Student: The target is the viral A-type inclusion protein from Spirosoma, possibly just one domain of it: MRTILLLGLVPSLIACSGKSDADKPLLDEAARYHTEATAVQEQLEPLIDQIDSVRTLLVKKTSPAAKRTTQSLDSLKTAFEEWEENLVEVPGMKHEHHEHGTGEHHHHHANNNDTKDLPAIQMRDLQREFLTNIKQISVQTRQALDRAKNVQ

The starting design is an 84-residue minibinder: NDEEEAVDEFEEFLEELEDEDLSFDEKLDQVEETIKEMFAGLSPKKRNAILQIHLRMRGRFKNFRQFMKILLILIKIEIKKEQQ

Folding the sequences together gives this model.
Amino acid sequence: MRTILLLGLVPSLIACSGKSDADKPLLDEAARYHTEATAVQEQLEPLIDQIDSVRTLLVKKTSPAAKRTTQSLDSLKTAFEEWEENLVEVPGMKHEHHEHGTGEHHHHHANNNDTKDLPAIQMRDLQREFLTNIKQISVQTRQALDRAKNVQ
Amino acid sequence: NDEEEAVDEFEEFLEELEDEDLSFDEKLDQVEETIKEMFAGLSPKKRNAILQIHLRMRGRFKNFRQFMKILLILIKIEIKKEQQ
């Protein structure tokens, strides 16, 4: 007579599942924010490139308005460069290679150290913040360049 | 206000810590302890939410500079959330 006590191996039926499909809507949202942010970045790049030449004209002027406008343009160029340095990829997006052709600047949008494993909700919130920030830089840069045209 | 001051102090702390001659893990340990101290005046729910942001990010980056910049962004987002 074998009395095997079947220990309630009510085995934890928790399957170790991999990544959840619940993340997909959040990562899709993050990808939309990221795509829009990089579109704004591309439109903003030529304006940022103007800052050095505009600054050269402004420094010849001694008015307080010229000084304030110069400081704003310098801060905006720095903010743009920091935004580019901090930008992170969204998992699952196809990444195009850097551009070739007539405008051969190396754009290092690459975030080094990968954020592939960030929780999807954090990735979405982060990409939304990146979009907000580049839009603010875009508006302020256009306004500062407009002011620069009118400074006496 | 006290929340904005805590975030400003934390940002300054992160910038100083970046320059320290410590291992990445040692820097992360100091970040965890500093969150507990600098945000102690927040509600327990909000303080824990901030701590969880750090813990979820730990081990996800190879570069402390990017880690600290992203962490700071996420903390600022959390601080701005209104309590419901």

Where do they meet?

Tutor: The site combines target helix residues Glu85, Asn86, Gln122, Asp125, Leu126, Glu129 and Phe130 with loop residues 87–88 and 114–119. The binder faces it with helices 3 and 4 and their connecting loop. Every residue we number 85 or higher is the target's, and every lower one is the binder's. All structures and outcomes here come from computation, not experiment.

Student: The first trial is Ile77Val, in helix 4, where isoleucine rests against Asp125 and Glu129. Does binding improve?

Tutor: No, predicted binding is on a par, so the start remains the current lead. Valine reaches both residues, suggesting that the extra carbon adds little.

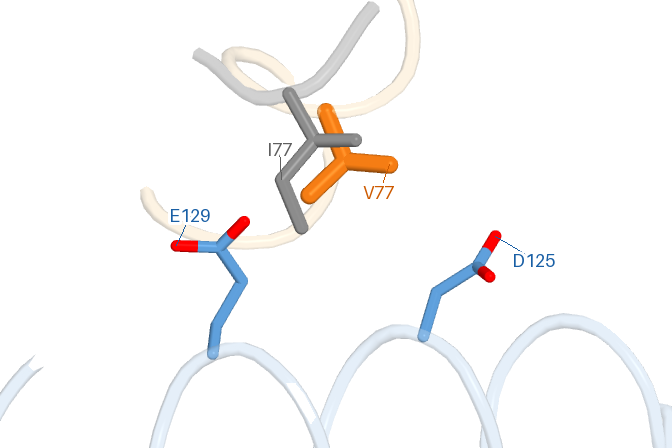
Ile77Val beside target Asp125 and Glu129, with the old side chain gray, the new one orange and target residues blue. Dashes in these pictures mark polar contacts in a single prediction; the description keeps to bonds found in a majority of the models.

Student: Should Phe61Met + Lys69Pro + Ile70Ser go into affinity maturation? Loop residue Phe61 lies against Thr115 and Leu118, while in helix 4 Lys69 meets Asn86 and Ile70 meets Leu126.

Tutor: No, predicted binding falls sharply, and no reliable binding arrangement emerges. Proline may disrupt the helix and serine sacrifices hydrophobic surface, but their effects cannot be separated.

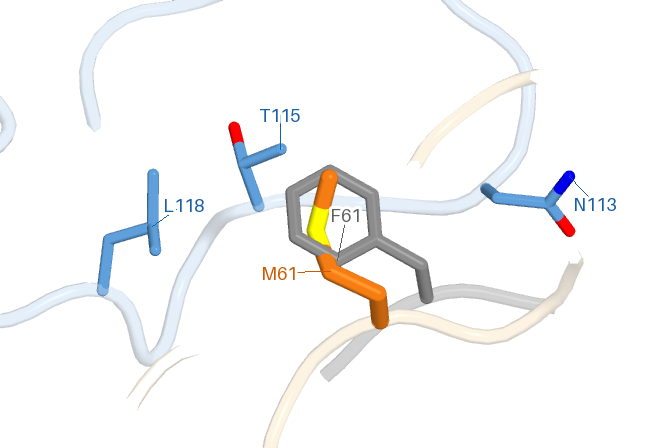
Phe61Met, with the variant laid onto the earlier pose, near target Asn113, Thr115 and Leu118.

Student: Loop residue Asn63 has no lasting target contact. Does Asn63Asp favour or disfavour binding?

Tutor: Neither, by prediction, and the current lead stands. Aspartate finds no partner either, and the Lys62 backbone loses its hydrogen bond to Asn113 at no apparent cost.

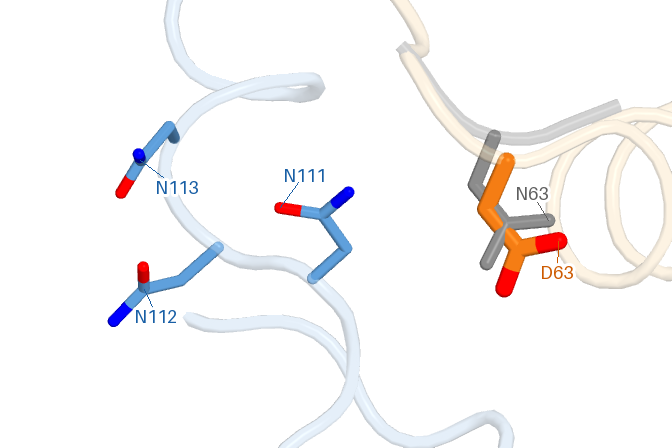
Asn63Asp near target Asn111, Asn112 and Asn113.

Student: Does Leu14Ala + Arg60Ala + Gln66Lys gain or lose affinity? Leu14, in helix 1, is off the interface. Loop residue Arg60 forms a salt bridge and hydrogen bond with Asp117, and Gln66, in helix 4, only brushes the region around Asn86.

Tutor: It gains predicted affinity and becomes the current lead. Ala60 gives up the Asp117 bonds, but Lys66 lies against Asn86 and hydrogen-bonds to the backbone of Glu85, Asn86 and Leu87. Its amine plausibly suits those carbonyl oxygens, though this trial isolates no edit.

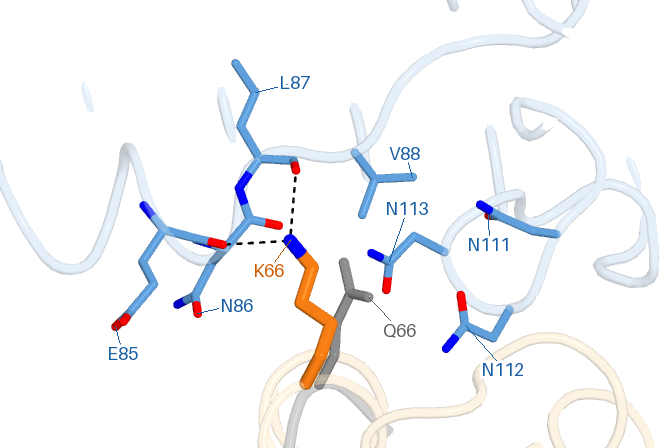
Gln66Lys beside target Glu85, Asn86, Leu87 and Val88.

Student: In the loop, Gly59 grazes Asp117, Phe61 now rests on Asn113 and Thr115, and Lys62 grazes Asn112. Is binding preserved, improved or reduced after Gly59Leu + Phe61Ser + Lys62Ala?

Tutor: Reduced, in the prediction, so these are dropped. The new side chains hardly reach the target, and the salt bridge from Lys81 to Asp125 disappears. Losing the aromatic ring may contribute.

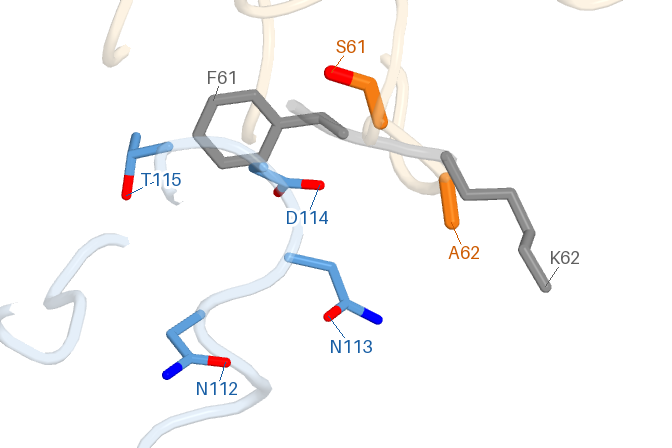
Phe61Ser and Lys62Ala near target Asn112, Asn113, Asp114 and Thr115.

Student: Suppose Arg56Asn goes into helix 3, where arginine leans on Pro119. Is that an upgrade?

Tutor: Yes, a predicted upgrade, and it is carried forward. Asparagine keeps the Pro119 contact, and Phe61 now reaches Val88. Perhaps the shorter, uncharged side chain lets the neighbouring loop settle better.

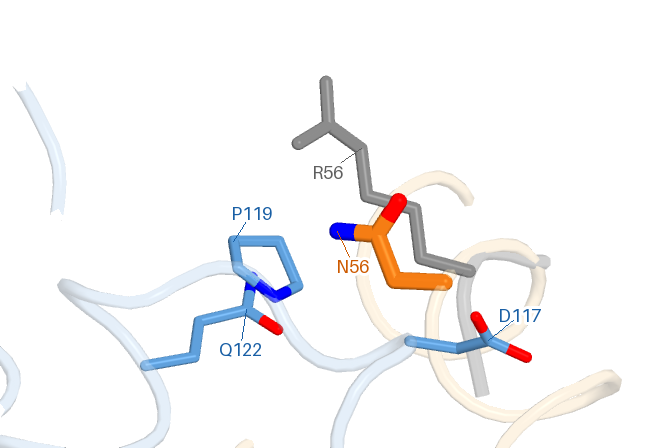
Arg56Asn near target Asp117, Pro119 and Gln122.

Student: Ile70 now nestles against Asn86, Val88 and Leu126. Does Ile70Phe improve on the current lead?

Tutor: No, predicted binding declines steeply. The ring additionally reaches Thr115 and Phe130, but Phe61 leaves Val88, and Lys66 loses its packing on Asn86 and its bond to Leu87. The added bulk seems to displace useful neighbours.

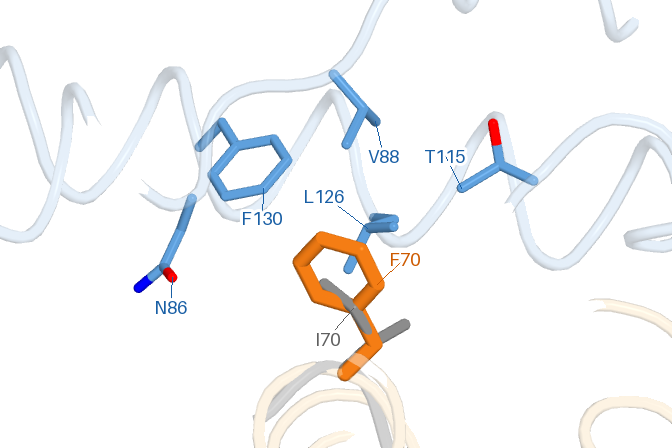
Ile70Phe, with the old binder laid onto the new pose, among target Asn86, Val88, Leu126 and Phe130.

Student: Lys66 lies against Asn86 and bonds to the backbone of Glu85 and Leu87. Should Lys66Ile be taken forward?

Tutor: No, it is expected to undermine binding. Isoleucine only skims Glu85 and Asn86, and its side chain cannot donate hydrogen bonds. This single edit supports the value of lysine's reach and amine.

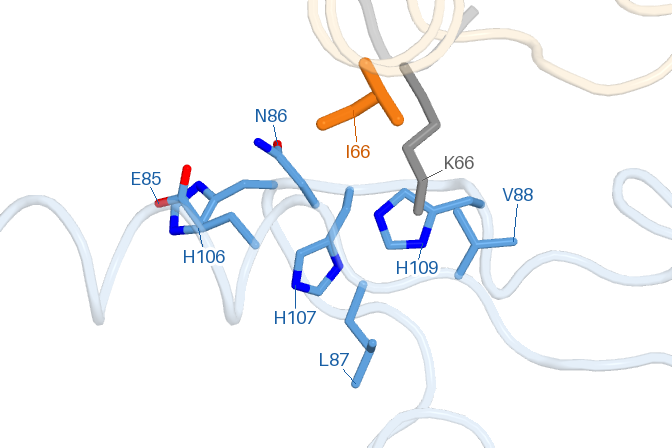
Lys66Ile near target Glu85, Asn86, Leu87 and Val88.

Student: Arg65, in helix 4, forms a salt bridge with Glu85. Does Arg65His favour or disfavour binding?

Tutor: Neither, by prediction, so arginine stays. Histidine makes no lasting contact, which suggests that the salt bridge is worth little.

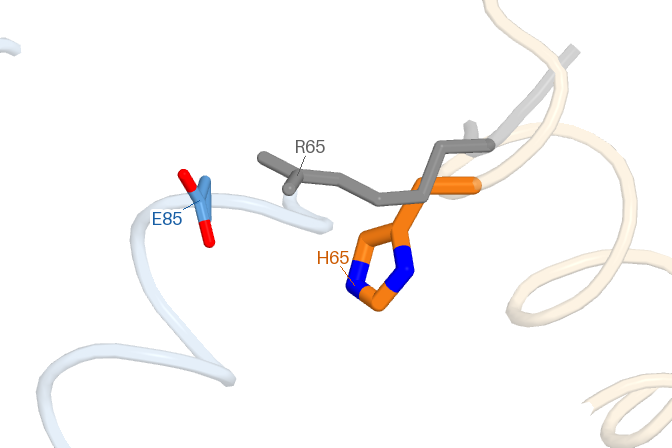
Arg65His near target Glu85.

Student: Does Met57Phe + Ala60Tyr + Arg65Tyr gain or lose affinity? Met57, in helix 3, grazes Leu118, Ala60 shares a backbone hydrogen bond with Asp114, and Arg65 pairs with Glu85.

Tutor: It loses a great deal of predicted affinity. Phe57 meets Leu118 and Tyr60 covers Lys116, Asp117 and Leu118, while Tyr65 scarcely reaches Glu85 and Phe61 leaves Val88. The rings may crowd the loop, though no single one can be blamed.

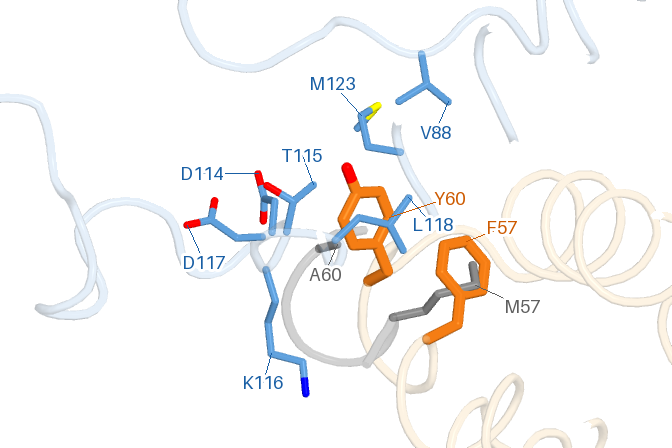
Ala60Tyr and Met57Phe near target Lys116, Asp117 and Leu118.

Student: Ile70 still sits against Asn86, Val88 and Leu126. Is binding preserved, improved or reduced with Ile70Tyr?

Tutor: Greatly reduced, in the prediction. Tyrosine adds a hydrogen bond to the Asn86 backbone and reaches Phe130, yet Phe61 and Lys66 lose the same contacts as with phenylalanine. This spot appears too tight for either ring.

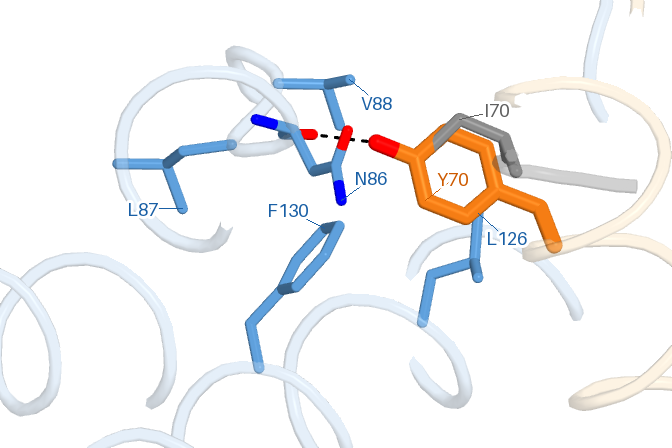
Ile70Tyr among target Asn86, Leu87, Val88, Leu126 and Phe130.

Student: Suppose Arg65Lys replaces the arginine paired with Glu85. Is that an upgrade?

Tutor: Yes, a predicted upgrade, giving a new current lead. Lysine has no lasting target contact, but the backbone of Leu55, Asn56 and Arg58 now hydrogen-bonds to Lys116. The benefit may be indirect, and the contacts do not explain why lysine helps when histidine does not.

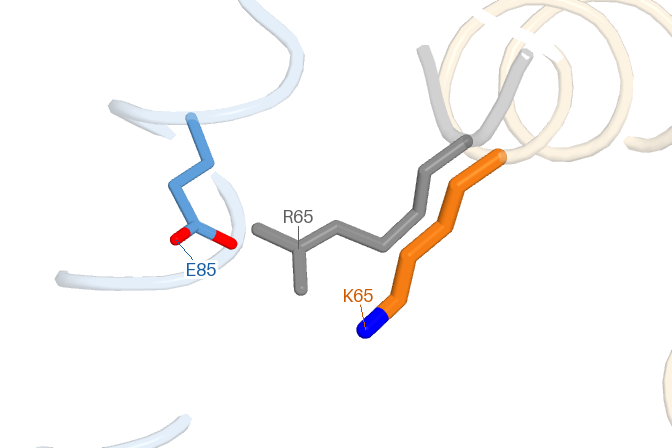
Arg65Lys near target Glu85.

Student: Arg47 and Asn48, in helix 3, have no regular partner, while Gly59 now shares a backbone hydrogen bond with Lys116. Does Arg47Met + Asn48Gln + Gly59Ala improve binding?

Tutor: No, predicted binding drops a long way. Met47 and Gln48 stay off the target, and positions 55, 56 and 59 lose their bonds to Lys116. Glycine permits backbone angles that other residues resist, so Ala59 is a plausible but unproven cause.

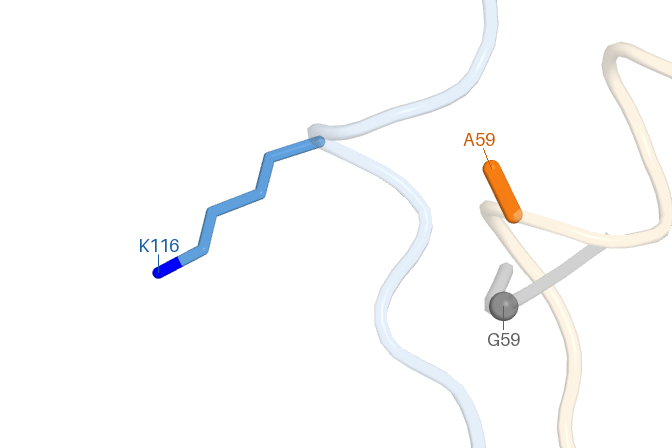
Gly59Ala beside target Lys116.

Student: Should Leu55Ile + Ala60Met + Leu74Ile go forward? Leu55, in helix 3, bonds through its backbone to Lys116. Ala60 bonds to Thr115 and touches Lys116 and Leu118, and Leu74, in helix 4, rests on Leu126.

Tutor: No, the combination is expected to weaken binding. Met60 meets Asp117 and Leu118, Ile74 shifts to Leu118 and Gln122, and four binder residues lose their bonds to Lys116. Binder Glu78 also nears the like-charged Asp125. Any of these could contribute.

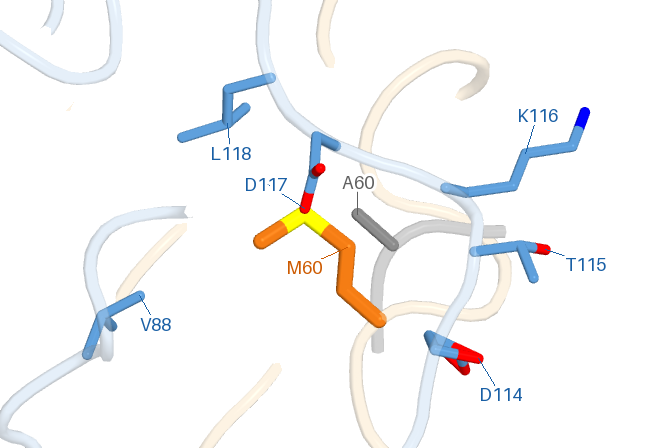
Ala60Met near target Lys116, Asp117 and Leu118.

Student: Does Ala60Val + Glu78Gln + Gln83Asn favour or disfavour binding? Ala60 has those same contacts, while Glu78, in helix 4, and Gln83, in the tail, have no lasting ones.

Tutor: Neither, by prediction, so the current lead stays. Val60 keeps Lys116 and Leu118 but loses the Thr115 bond, and the other two remain unengaged. A modest enlargement at 60 seems tolerable.

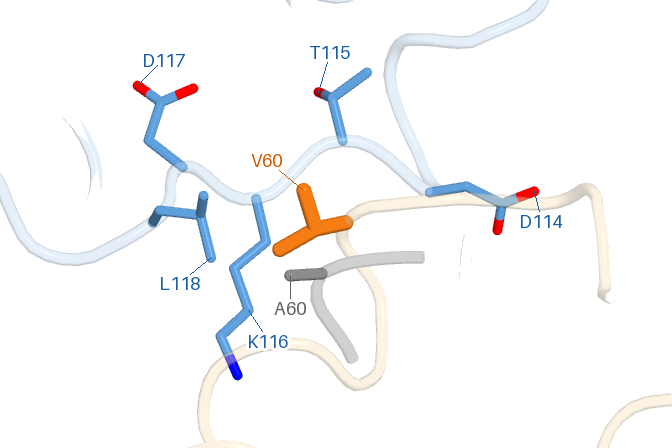
Ala60Val near target Thr115, Lys116 and Leu118.

Student: Does Gly59Lys + Glu78Gln + Gln83Asp gain or lose affinity? Of the old residues, only Gly59 engages the target, through Lys116.

Tutor: It loses predicted affinity. Lys59 rests on Asp117, but positions 55, 56 and 59 again lose their Lys116 bonds. Since Gln78 and Asp83 make no lasting contact, suspicion falls on replacing glycine.

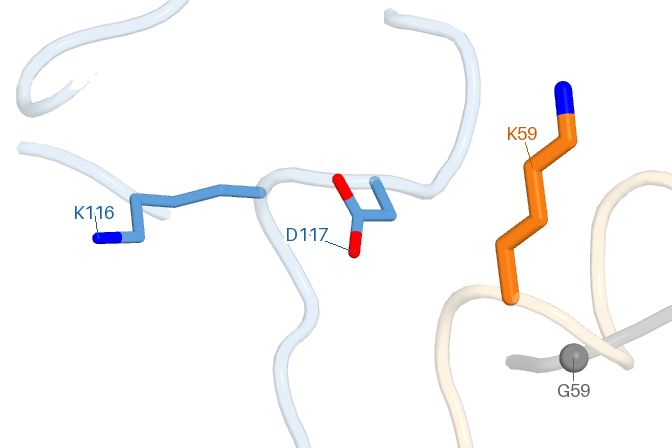
Gly59Lys beside target Lys116 and Asp117.

Student: Loop residue Glu20 is off the interface, Met57 lies against Leu118, and Lys69 against Asn86. Is binding preserved, improved or reduced after Glu20Lys + Met57Thr + Lys69Asn?

Tutor: Improved, in the prediction, and all three are kept. Lys20 makes no contact and Thr57 only brushes Leu118, while Asn69 adds a hydrogen bond to Asn86. That amide pairing may explain the gain, but it is not tested alone.

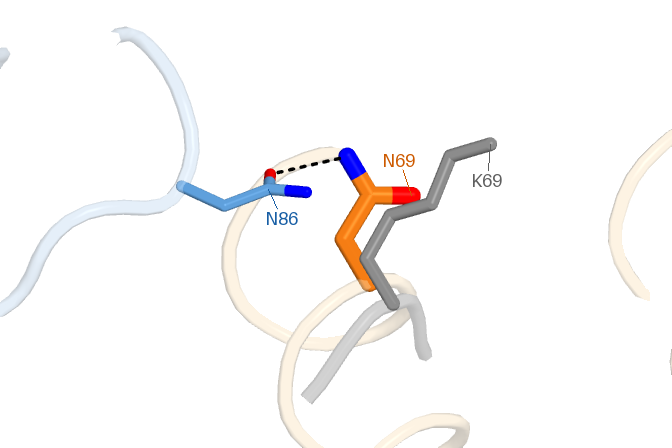
Lys69Asn beside target Asn86.

Student: Which design is best overall?

Tutor: That one, with a confidently modelled interface and far better predicted binding than the start. It carries Leu14Ala + Glu20Lys + Arg56Asn + Met57Thr + Arg60Ala + Arg65Lys + Gln66Lys + Lys69Asn.

Its sequence is: NDEEEAVDEFEEFAEELEDKDLSFDEKLDQVEETIKEMFAGLSPKKRNAILQIHLNTRGAFKNFKKFMNILLILIKIEIKKEQQ

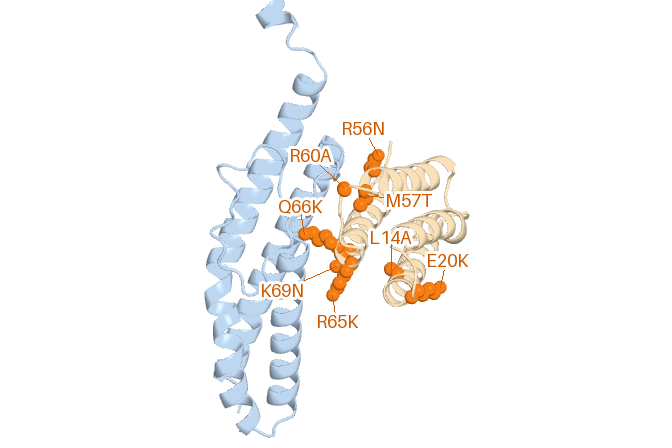
The final complex, with the target pale blue, the binder pale orange and side chains that differ from the start as orange spheres.

Student: What does this target want from a binder?

Tutor: The predictions favour aliphatic side chains at 70, 73 and 74 against Leu126, and isoleucine or valine at 77. Near Asn86 they favour Lys66 donating hydrogen bonds to the target backbone, and probably Asn69. Lysine is preferred at 65, though it needs no salt bridge. Lys80 and Lys81 complement Glu129 and Asp125 in the final model, but neither is tested.

Around the loop, they favour Asn56 beside Pro119, Phe61 on Val88, and a backbone that can bond to Lys116, apparently helped by Gly59 and a small residue at 60. They argue against aromatic rings at 70 and isoleucine at 66. Less certainly, since those edits come in groups, they also argue against replacing Gly59 or Phe61, adding bulk at 60, or putting proline in helix 4.